# Mutating a nanobody against a RelE/ParE family toxin

The nanobody covers a surface formed by the target's N-terminal segment, a largely helical hydrophobic patch, and a helical stretch of charged and polar side chains. The target is a RelE/ParE family toxin from a type II toxin-antitoxin system. All structures and changes in binding here come from computation, not experiment.

Target sequence: MIRSFANKQTKNVFLGIREKTVPDHLVTRARAKLDRINYAKELRDLNTPTGNRLERLVGVREERYSIRVSRGWRICFTWKDGDALNVDLNNHYK

Starting nanobody: DVQLVESGGGLVQPGGSLRLSCAASESIFSKHLIAWYRQGPGEQRELVAVIINPENYYYADSVKGRFTISRDNAKNMVYLLMSNLRPEDTAVYYCNRIYPSPWGQGTQVTVSS

Here is the predicted structure of the unmutated complex.
């Protein structure tokens, strides 16, 4: 399950609260992927659908991963004991 | 057959308290986050409270410190304890999943002298 969010914007998108910093056309897809992260029992559940492009992020101490939402948009999270921590919807990847 | 049933509304004086109840089927309760929403006269429906997990809650700024959401896993119930009620808390209160889902009838809360 999701135990924490990296920022208020990601938490607001998950909860369905309007967030100006996230394009409206992405909100539905982003919420669906956040829901999948929340209900995932193990990390491999997030290999499906294949469009998630589940990746482990290199250069960090935690077991940190990302899944793709759209061109340039990903959800990053730390995976620990079946939980997702510091969940971050962002567009740092282009 | 997806059912969430709100109850516990009523008329209360300012400063009073009420506890709202949301009865859920086991399938809904175990698979979905259940939140409280409210809609005041002429207003859009707003998210009031939800338990995301035991360590992460949401409360609307207007109700922080006055409202408490809780759940009873044995009874498949979600509760909203409302304390120090104000006239602006007057609304129809709904429980629902945080994803798009049909709304129930709601339960009316009226805070008036």
């Amino acid at each position: 399950m999701i135990r924490s969010f990296a920022n208020k914007q990601t938490k607001n998108v998950f909860l369905g609260i309007r967030e100006k910093t996230v394009p409206d056309h992405l909100v539905t897809r982003a919420r669906a992927k956040l829901d999948r992260i929340n209900y995932a029992k193990e990390l491999r559940d997030l290999n499906t659908p294949t469009g998630n492009r589940l990746e482990r992020l290199v250069g960090v101490r935690e077991e940190r991963y990302s899944i793709r939402v759209s061109r340039g948009w990903r959800i990053c999270f730390t995976w620990k004991d079946g939980d997702a921590l510091n969940v971050d919807l962002n567009n740092h990847y282009k | 057959d997806v059912q969430l049933v709100e109850s516990g509304g009523g008329l209360v004086q300012p400063g009073g308290s009420l506890r709202l109840s949301c009865a859920a089927s086991e399938s809904i309760f175990s698979k979905h986050l259940i939140a409280w929403y409210r809609q005041g006269p002429g207003e859009q429906r707003e998210l009031v409270a939800v338990i995301i997990n035991p360590e992460n809650y949401y409360y609307a700024d207007s109700v922080k410190g006055r409202f408490t959401i809780s759940r009873d896993n044995a009874k498949n119930m979600v509760y909203l304890l409302m304390s120090n009620l104000r006239p602006e808390d007057t609304a129809v209160y709904y429980c629902n999943r945080i994803y798009p889902s049909p709304w129930g009838q709601g339960t009316q809360v009226t805070v008036s002298s």

Numbering runs sequentially along each chain, without an antibody scheme. The binder's CDR1 loop meets target Tyr39, CDR2 spans target Met1 to Ile17, and CDR3 reaches target Phe14, Arg31 and Asp35. Each candidate is made from and compared with the template, the best design so far. Mutations are always in the binder.

## Candidate 1: Leu33Phe, Val50Tyr, Tyr58Gln, Tyr99Trp

Leu33 contacts target Phe14 and Tyr39, Val50 grazes target Leu15, Tyr58 covers target Leu15 and Ile17, and Tyr99 rests on target Asp35. Computed binding goes down sharply, and no reliable complex emerges. Three larger aromatics may crowd the interface, while glutamine offers less hydrophobic cover.

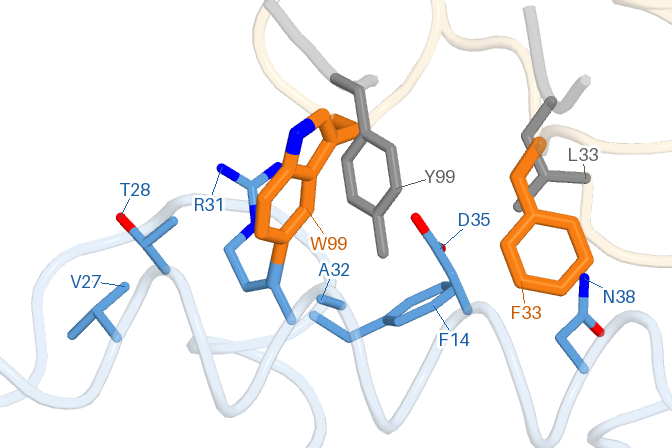
Leu33Phe and Tyr99Trp near target Phe14, Arg31 and Asp35, with old side chains gray, new ones orange and target residues blue. These views use one predicted model apiece and draw its polar contacts as dashes; the text counts only contacts that most of the models share.

## Candidate 2: Leu33Met, Asn56Ile

Leu33 lies against target Phe14, while Asn56 hydrogen-bonds to target Lys11 and the target's Arg3 backbone. The pair sends computed binding far down, leaving the binder's placement uncertain. Isoleucine's side chain cannot hydrogen-bond, a plausible cost.

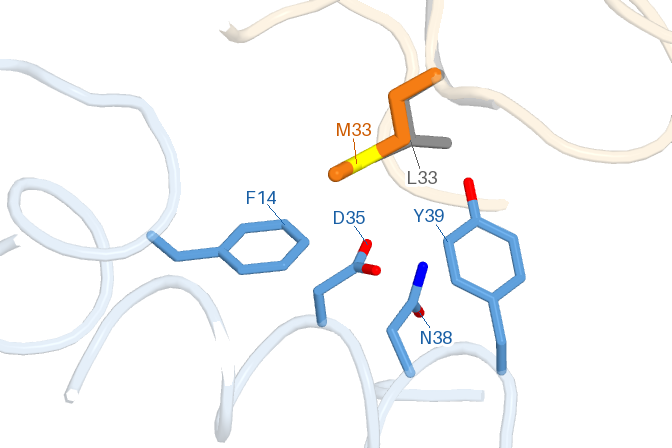
Leu33Met, overlaid on the template's pose, near target Phe14 and Tyr39.

## Candidate 3: Val50Leu, Ile98Thr

Val50 just reaches target Leu15. Ile98 touches target Phe14, and its backbone bonds to target Arg31. Computed binding falls steeply, with no dependable pose. Threonine may be too polar for the patch, or leucine too bulky at 50.

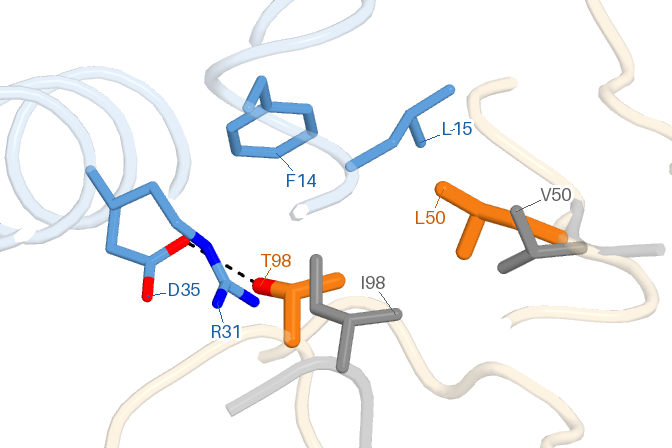
Ile98Thr and Val50Leu beside target Phe14, Leu15 and Arg31.

## Candidate 4: Ile52Arg, Ile98Arg, Tyr99Asp, Pro100Thr

Both isoleucines cover target Phe14, Tyr99 meets target Asp35, and Pro100 brushes target Arg31. A large drop in computed binding follows, without a credible complex. Charges on the hydrophobic patch and an acid facing target Asp35 are both likely liabilities.

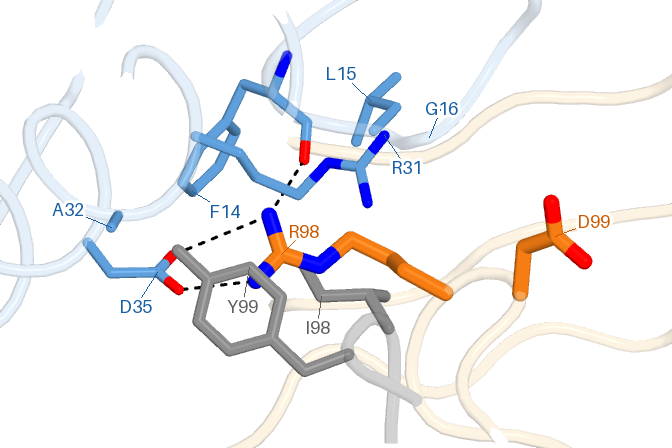
Ile98Arg and Tyr99Asp near target Phe14, Arg31 and Asp35.

## Candidate 5: Lys31Met, Val50Phe

The Lys31 backbone hydrogen-bonds to target Tyr39, and Val50 skims target Leu15. Computed binding goes far down and the pose is unresolved. A ring may not fit at 50, though its effect cannot be separated from methionine's.

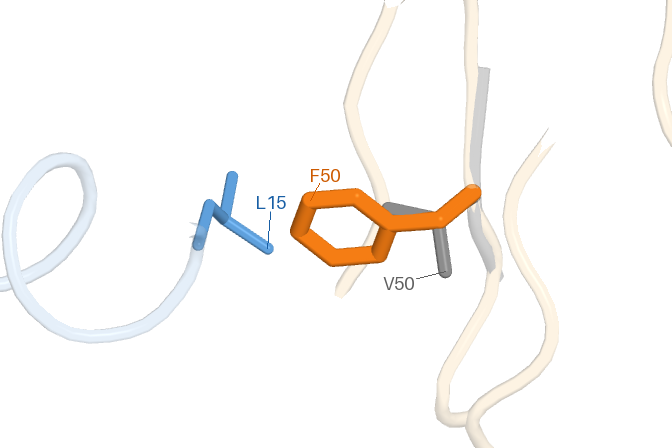
Val50Phe, overlaid on the template's pose, beside target Leu15.

## Candidate 6: Lys31Thr, Pro100Gly

Binder Lys31 bonds through its backbone to target Tyr39, and Pro100 lightly touches target Arg31. Computed binding drops heavily, with no trustworthy placement. These sparse contacts do not explain the loss, although glycine might loosen CDR3.

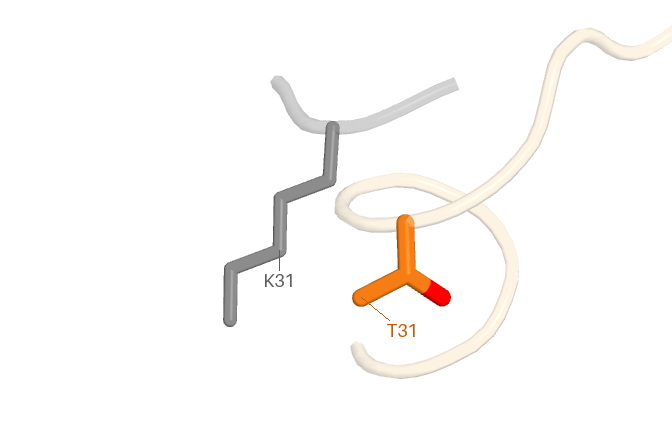
Lys31Thr, with no target residue close enough to draw.

## Candidate 7: Lys31Ser, Glu55Gln, Tyr57Ile, Tyr58Met

The Lys31 and Tyr57 backbones bond to target Tyr39 and Lys11, respectively. Glu55 forms a salt bridge with target Arg3, and Tyr58 covers target Leu15 and Ile17. Computed binding is much lower, and no clear pose forms. Losing both a charge pair and an aromatic cover could contribute.

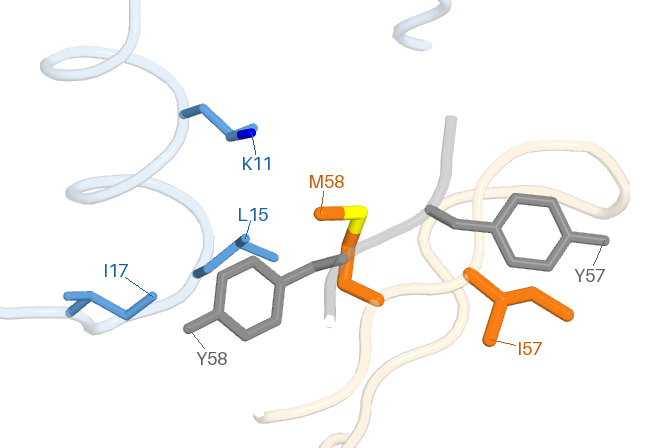
Tyr58Met and Tyr57Ile near target Lys11, Leu15 and Ile17.

## Candidate 8: Lys31Met, Asn56Ile, Tyr57Asp, Ile98Asp

Lys31 bonds to target Tyr39, Asn56 and Tyr57 both bond to target Lys11, and Ile98 sits on target Phe14. Computed binding plunges, leaving no reliable contacts to inspect. The chemistry looks inverted, with a hydrophobe among polar partners at 56 and an acid on the patch at 98.

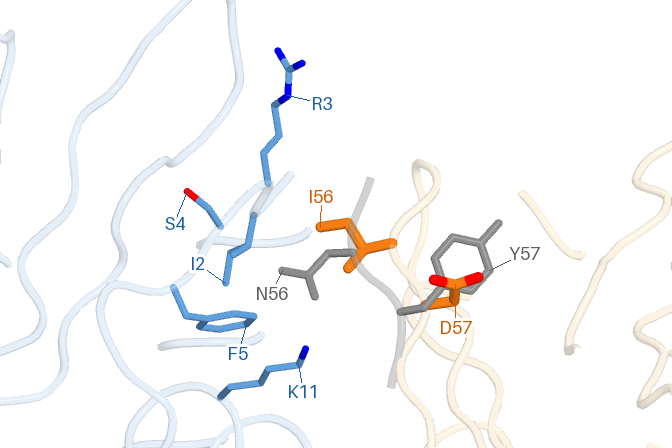
Asn56Ile and Tyr57Asp, overlaid on the template's pose, near target Arg3 and Lys11.

## Candidate 9: Leu33Val, Tyr58Met

Leu33 and Tyr58 together contact target Phe14, Leu15 and Ile17. With these smaller hydrophobes, computed binding goes down sharply and the pose is uncertain. Methionine may be a poor substitute for tyrosine's broad, flat ring.

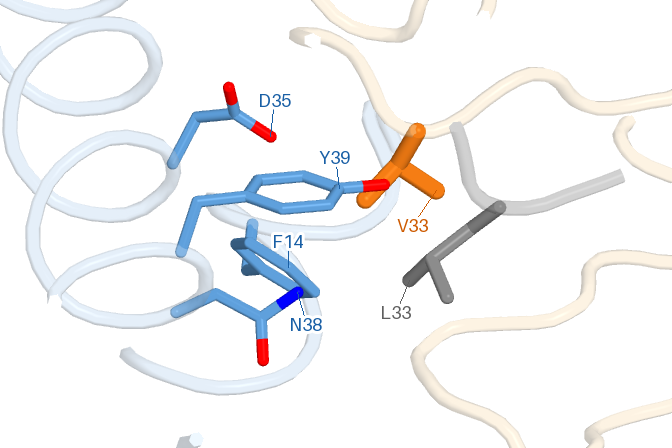
Leu33Val near target Phe14, Asn38 and Tyr39.

## Candidate 10: Leu33Phe, Val50Leu

Leu33 leans on target Phe14, and Val50 sits at the edge of target Leu15. Enlarging both brings computed binding far down, without a convincing complex. Crowding is plausible, since a light contact need not mean spare room.

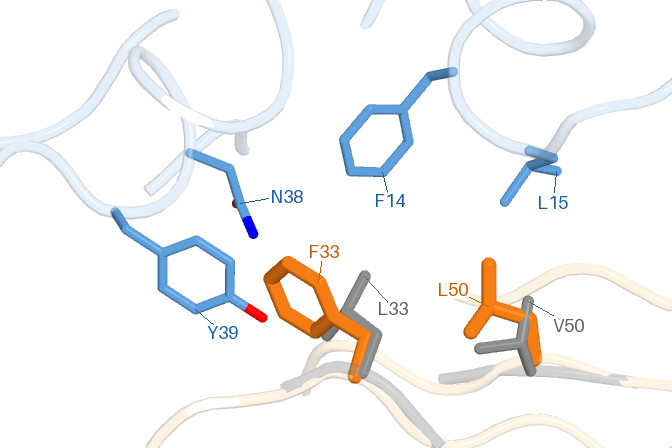
Leu33Phe and Val50Leu, overlaid on the template's pose, beside target Phe14 and Leu15.

## Candidate 11: Leu33Val, Asn53Thr, Tyr57Gly, Tyr99Phe

Leu33 contacts target Phe14 and Tyr39, Asn53 engages target Met1 and Ile2, Tyr57 bonds to target Lys11, and Tyr99 meets target Asp35. Computed binding holds about level, so the starting design remains the template.

Phe99 touches target Phe14, Arg31 and Asp35, perhaps offsetting lost hydrogen bonds to target Ile2 and Tyr39. Gly57 keeps the bond to target Lys11, which needs only the binder's backbone. Valine is tolerated at 33 here, casting suspicion on Tyr58Met in candidate 9.

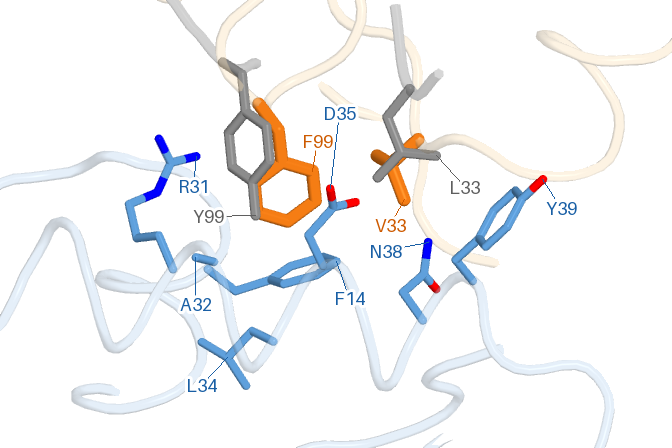
Tyr99Phe and Leu33Val near target Phe14, Arg31 and Asp35.

## Candidate 12: Ile98Leu, Tyr99Arg

Ile98 contacts target Phe14 and Arg31, while Tyr99 lies against target Asp35. Computed binding goes up, and both mutations enter the template.

Leu98 covers target Phe14 and Leu15. Arg99 forms a salt bridge with target Asp35 and hydrogen-bonds to the target's Phe14 backbone. Together these gains seem to outweigh the like charge of nearby target Arg31 and the loss of backbone bonds from binder positions 33 and 98.

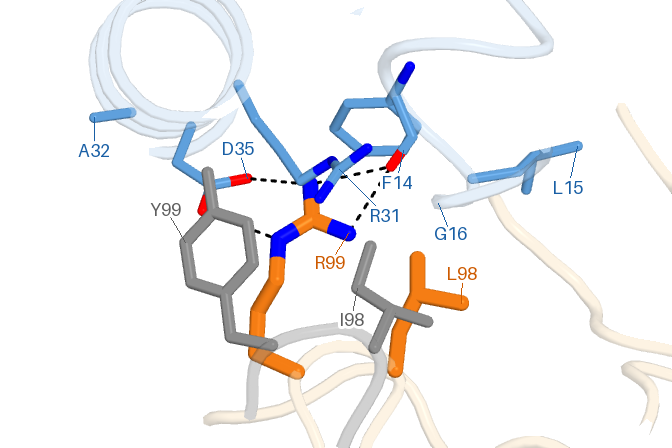
Tyr99Arg and Ile98Leu near target Phe14, Leu15, Arg31 and Asp35.

## Candidate 13: Lys31Tyr, Leu33Asn, Val50Trp, Arg99Asp

Lys31 grazes target Tyr39, Leu33 touches target Phe14, Val50 skims target Leu15, and Arg99 pairs with target Asp35. Computed binding falls a long way, with no settled pose. Charge reversal at 99 probably turns attraction into repulsion, and tryptophan may overfill position 50.

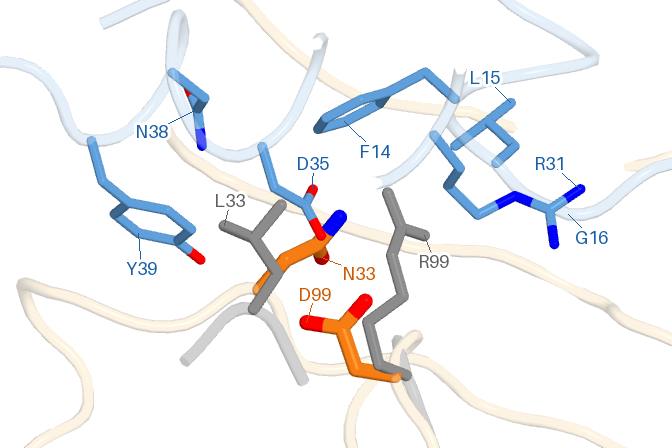
Arg99Asp and Leu33Asn, overlaid on the template's pose, near target Phe14 and Asp35.

## Candidate 14: His32Asn, Leu33Thr, Asn53Ser, Glu55Asp

His32 brushes target Tyr39, Leu33 rests on target Phe14, Asn53 engages target Met1 and Ile2, and Glu55 pairs with target Arg3. These smaller side chains raise computed binding, and all four are carried forward.

Thr33 hydrogen-bonds to target Tyr39 through both backbone and hydroxyl. Ser53 keeps its predecessor's contacts and adds target Arg3, Asp55 preserves the salt bridge, and Val50 settles against target Leu15. A closer polar fit may explain the gain, though no mutation is isolated.

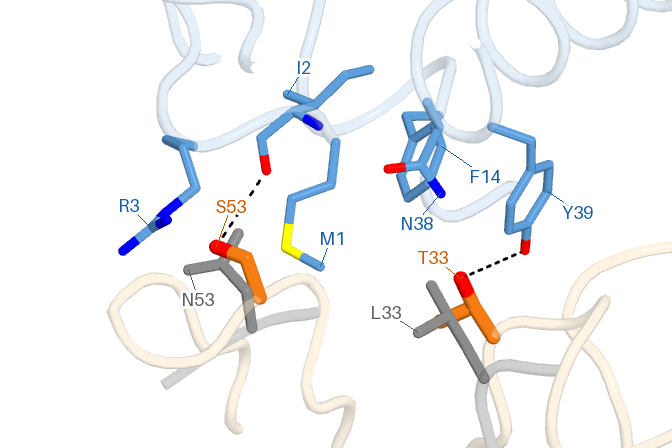
Asn53Ser and Leu33Thr near target Met1, Ile2, Arg3 and Tyr39.

## Candidate 15: Asn32Ile, Leu98Ser

Asn32 has only a marginal contact with target Tyr39, whereas Leu98 covers target Phe14 and Leu15. Computed binding goes down steeply, and the placement becomes unreliable. Small, polar serine probably leaves the patch poorly covered.

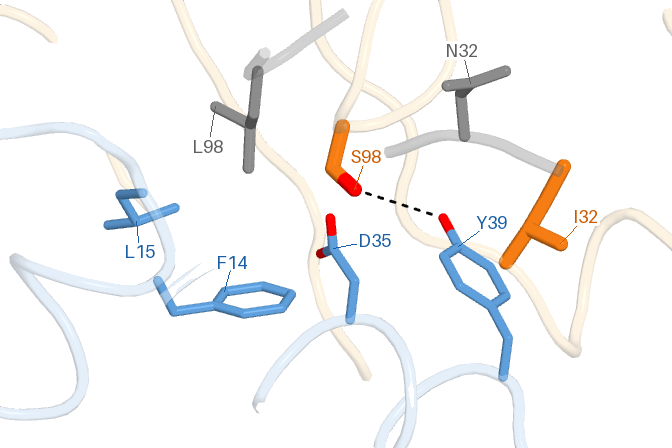
Leu98Ser and Asn32Ile near target Phe14, Leu15 and Tyr39.

## Candidate 16: Lys31Ile, Ile34Leu

Lys31 scarcely reaches target Tyr39, and Ile34 has no lasting target contact. Computed binding rises, making this candidate the template.

Neither new residue gains a contact, but Asn32 now touches target Met1 and hydrogen-bonds to target Asn38 and Tyr39. Thr33 loses its bonds to target Tyr39, and Arg99 its bond to target Phe14. The benefit appears indirect, perhaps through a reshaped CDR1.

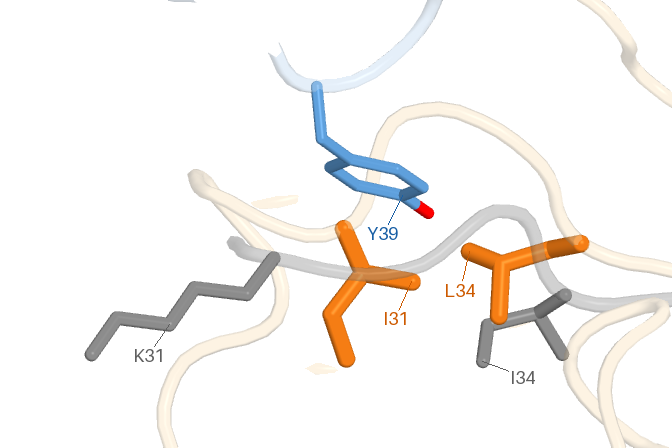
Lys31Ile and Ile34Leu with target Tyr39, the old binder overlaid on the new pose.

## Candidate 17: Thr33Ile, Pro54Ser, Asp55Val, Leu98Thr

Thr33 touches target Phe14 and hydrogen-bonds to target Asn38. Pro54 rests on target Met1 and Arg3, Asp55 now only grazes that arginine, and Leu98 covers target Phe14 and Leu15. Computed binding drops greatly, without a dependable complex. Removing the hydroxyl at 33 and adding one at 98 probably mismatches both sites.

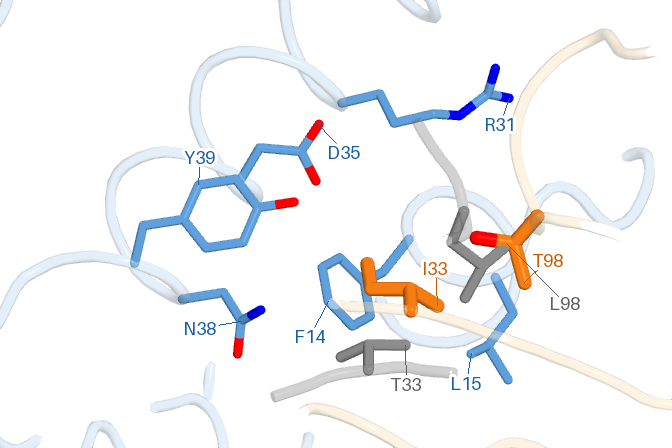
Thr33Ile and Leu98Thr near target Phe14, Leu15 and Asn38.

## Candidate 18: Ser30Tyr, Asn32Tyr, Ser53Glu, Tyr57Gln

Ser30 brushes target Tyr39, Asn32 bonds to target Asn38 and Tyr39, Ser53 to target Ile2, and Tyr57 to target Lys11. The result is far lower computed binding and an undetermined pose. Larger residues at 32 and 53 may disrupt close hydrogen bonds to the target's backbone.

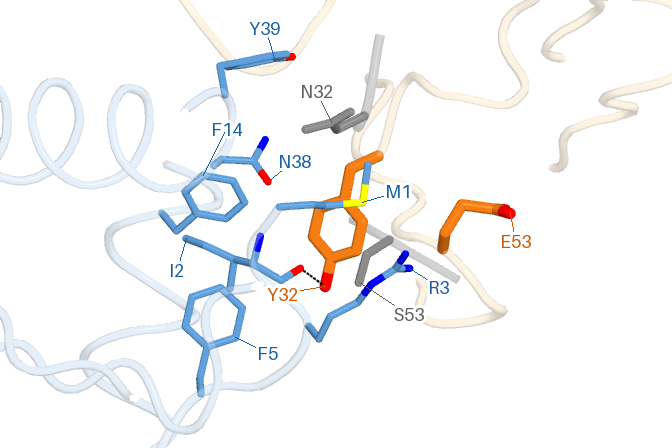
Asn32Tyr and Ser53Glu near target Met1, Ile2, Asn38 and Tyr39.

## Candidate 19: Ser53Asn, Pro54Gln

Both original residues lie against target Met1 and Arg3, and Ser53 bonds to the target's Ile2 backbone. Computed binding goes down by a wide margin.

Asn53 retains target Met1 and Ile2, but Gln54 only skims target Arg3, and Asn56 loses its bond to that residue's backbone. Since earlier templates carry Asn53, losing proline's packing and rigidity seems the likelier cause.

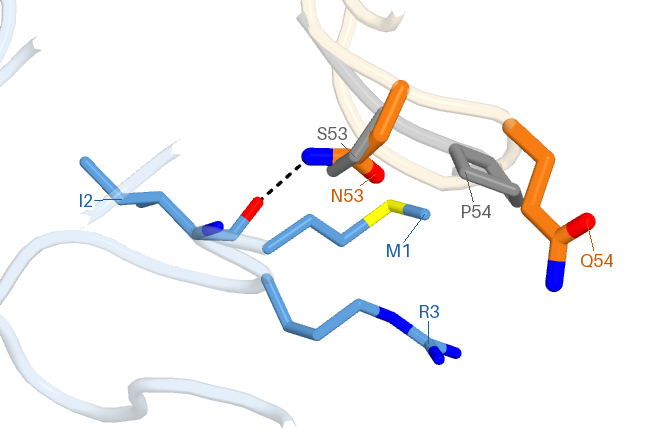
Ser53Asn and Pro54Gln beside target Met1, Ile2 and Arg3.

## The final design

Candidate 16 is the best overall, with a confidently predicted interface and computed binding far above the start. It carries Lys31Ile, His32Asn, Leu33Thr, Ile34Leu, Asn53Ser, Glu55Asp, Ile98Leu and Tyr99Arg.

Final sequence: DVQLVESGGGLVQPGGSLRLSCAASESIFSINTLAWYRQGPGEQRELVAVIISPDNYYYADSVKGRFTISRDNAKNMVYLLMSNLRPEDTAVYYCNRLRPSPWGQGTQVTVSS

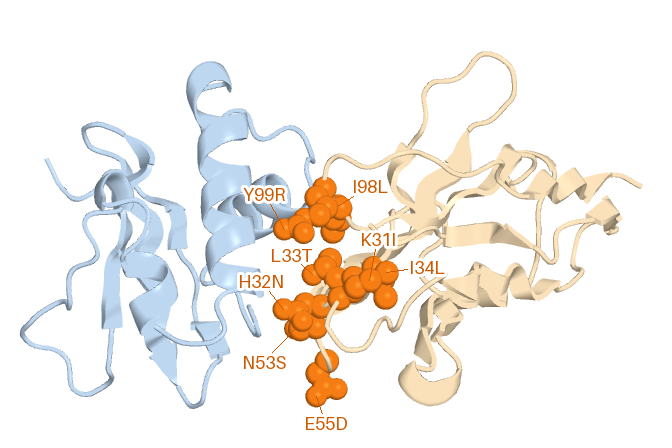
The final complex, with the target pale blue, the binder pale orange and mutated side chains as orange spheres.

## What this target wants

The predictions favor hydrophobic cover over target Phe14, Leu15 and Ile17, supplied by binder Leu47, Val50, Ile52, Tyr58 and Leu98. Beside that patch, they favor arginine at 99 opposite target Asp35.

Compact polar residues suit the rim: Asn32 and Thr33 by target Asn38 and Tyr39, and Ser53 and Asn56 along the target's N-terminal backbone, with Pro54 between them. Asn56 and the backbone of 57 also hold target Lys11.

The predictions disfavor larger residues at 50, polar or charged ones at 98, an acid at 99, and replacing Pro54, Asn56 or Tyr58. Every candidate combines mutations, so these single-position preferences remain inferences.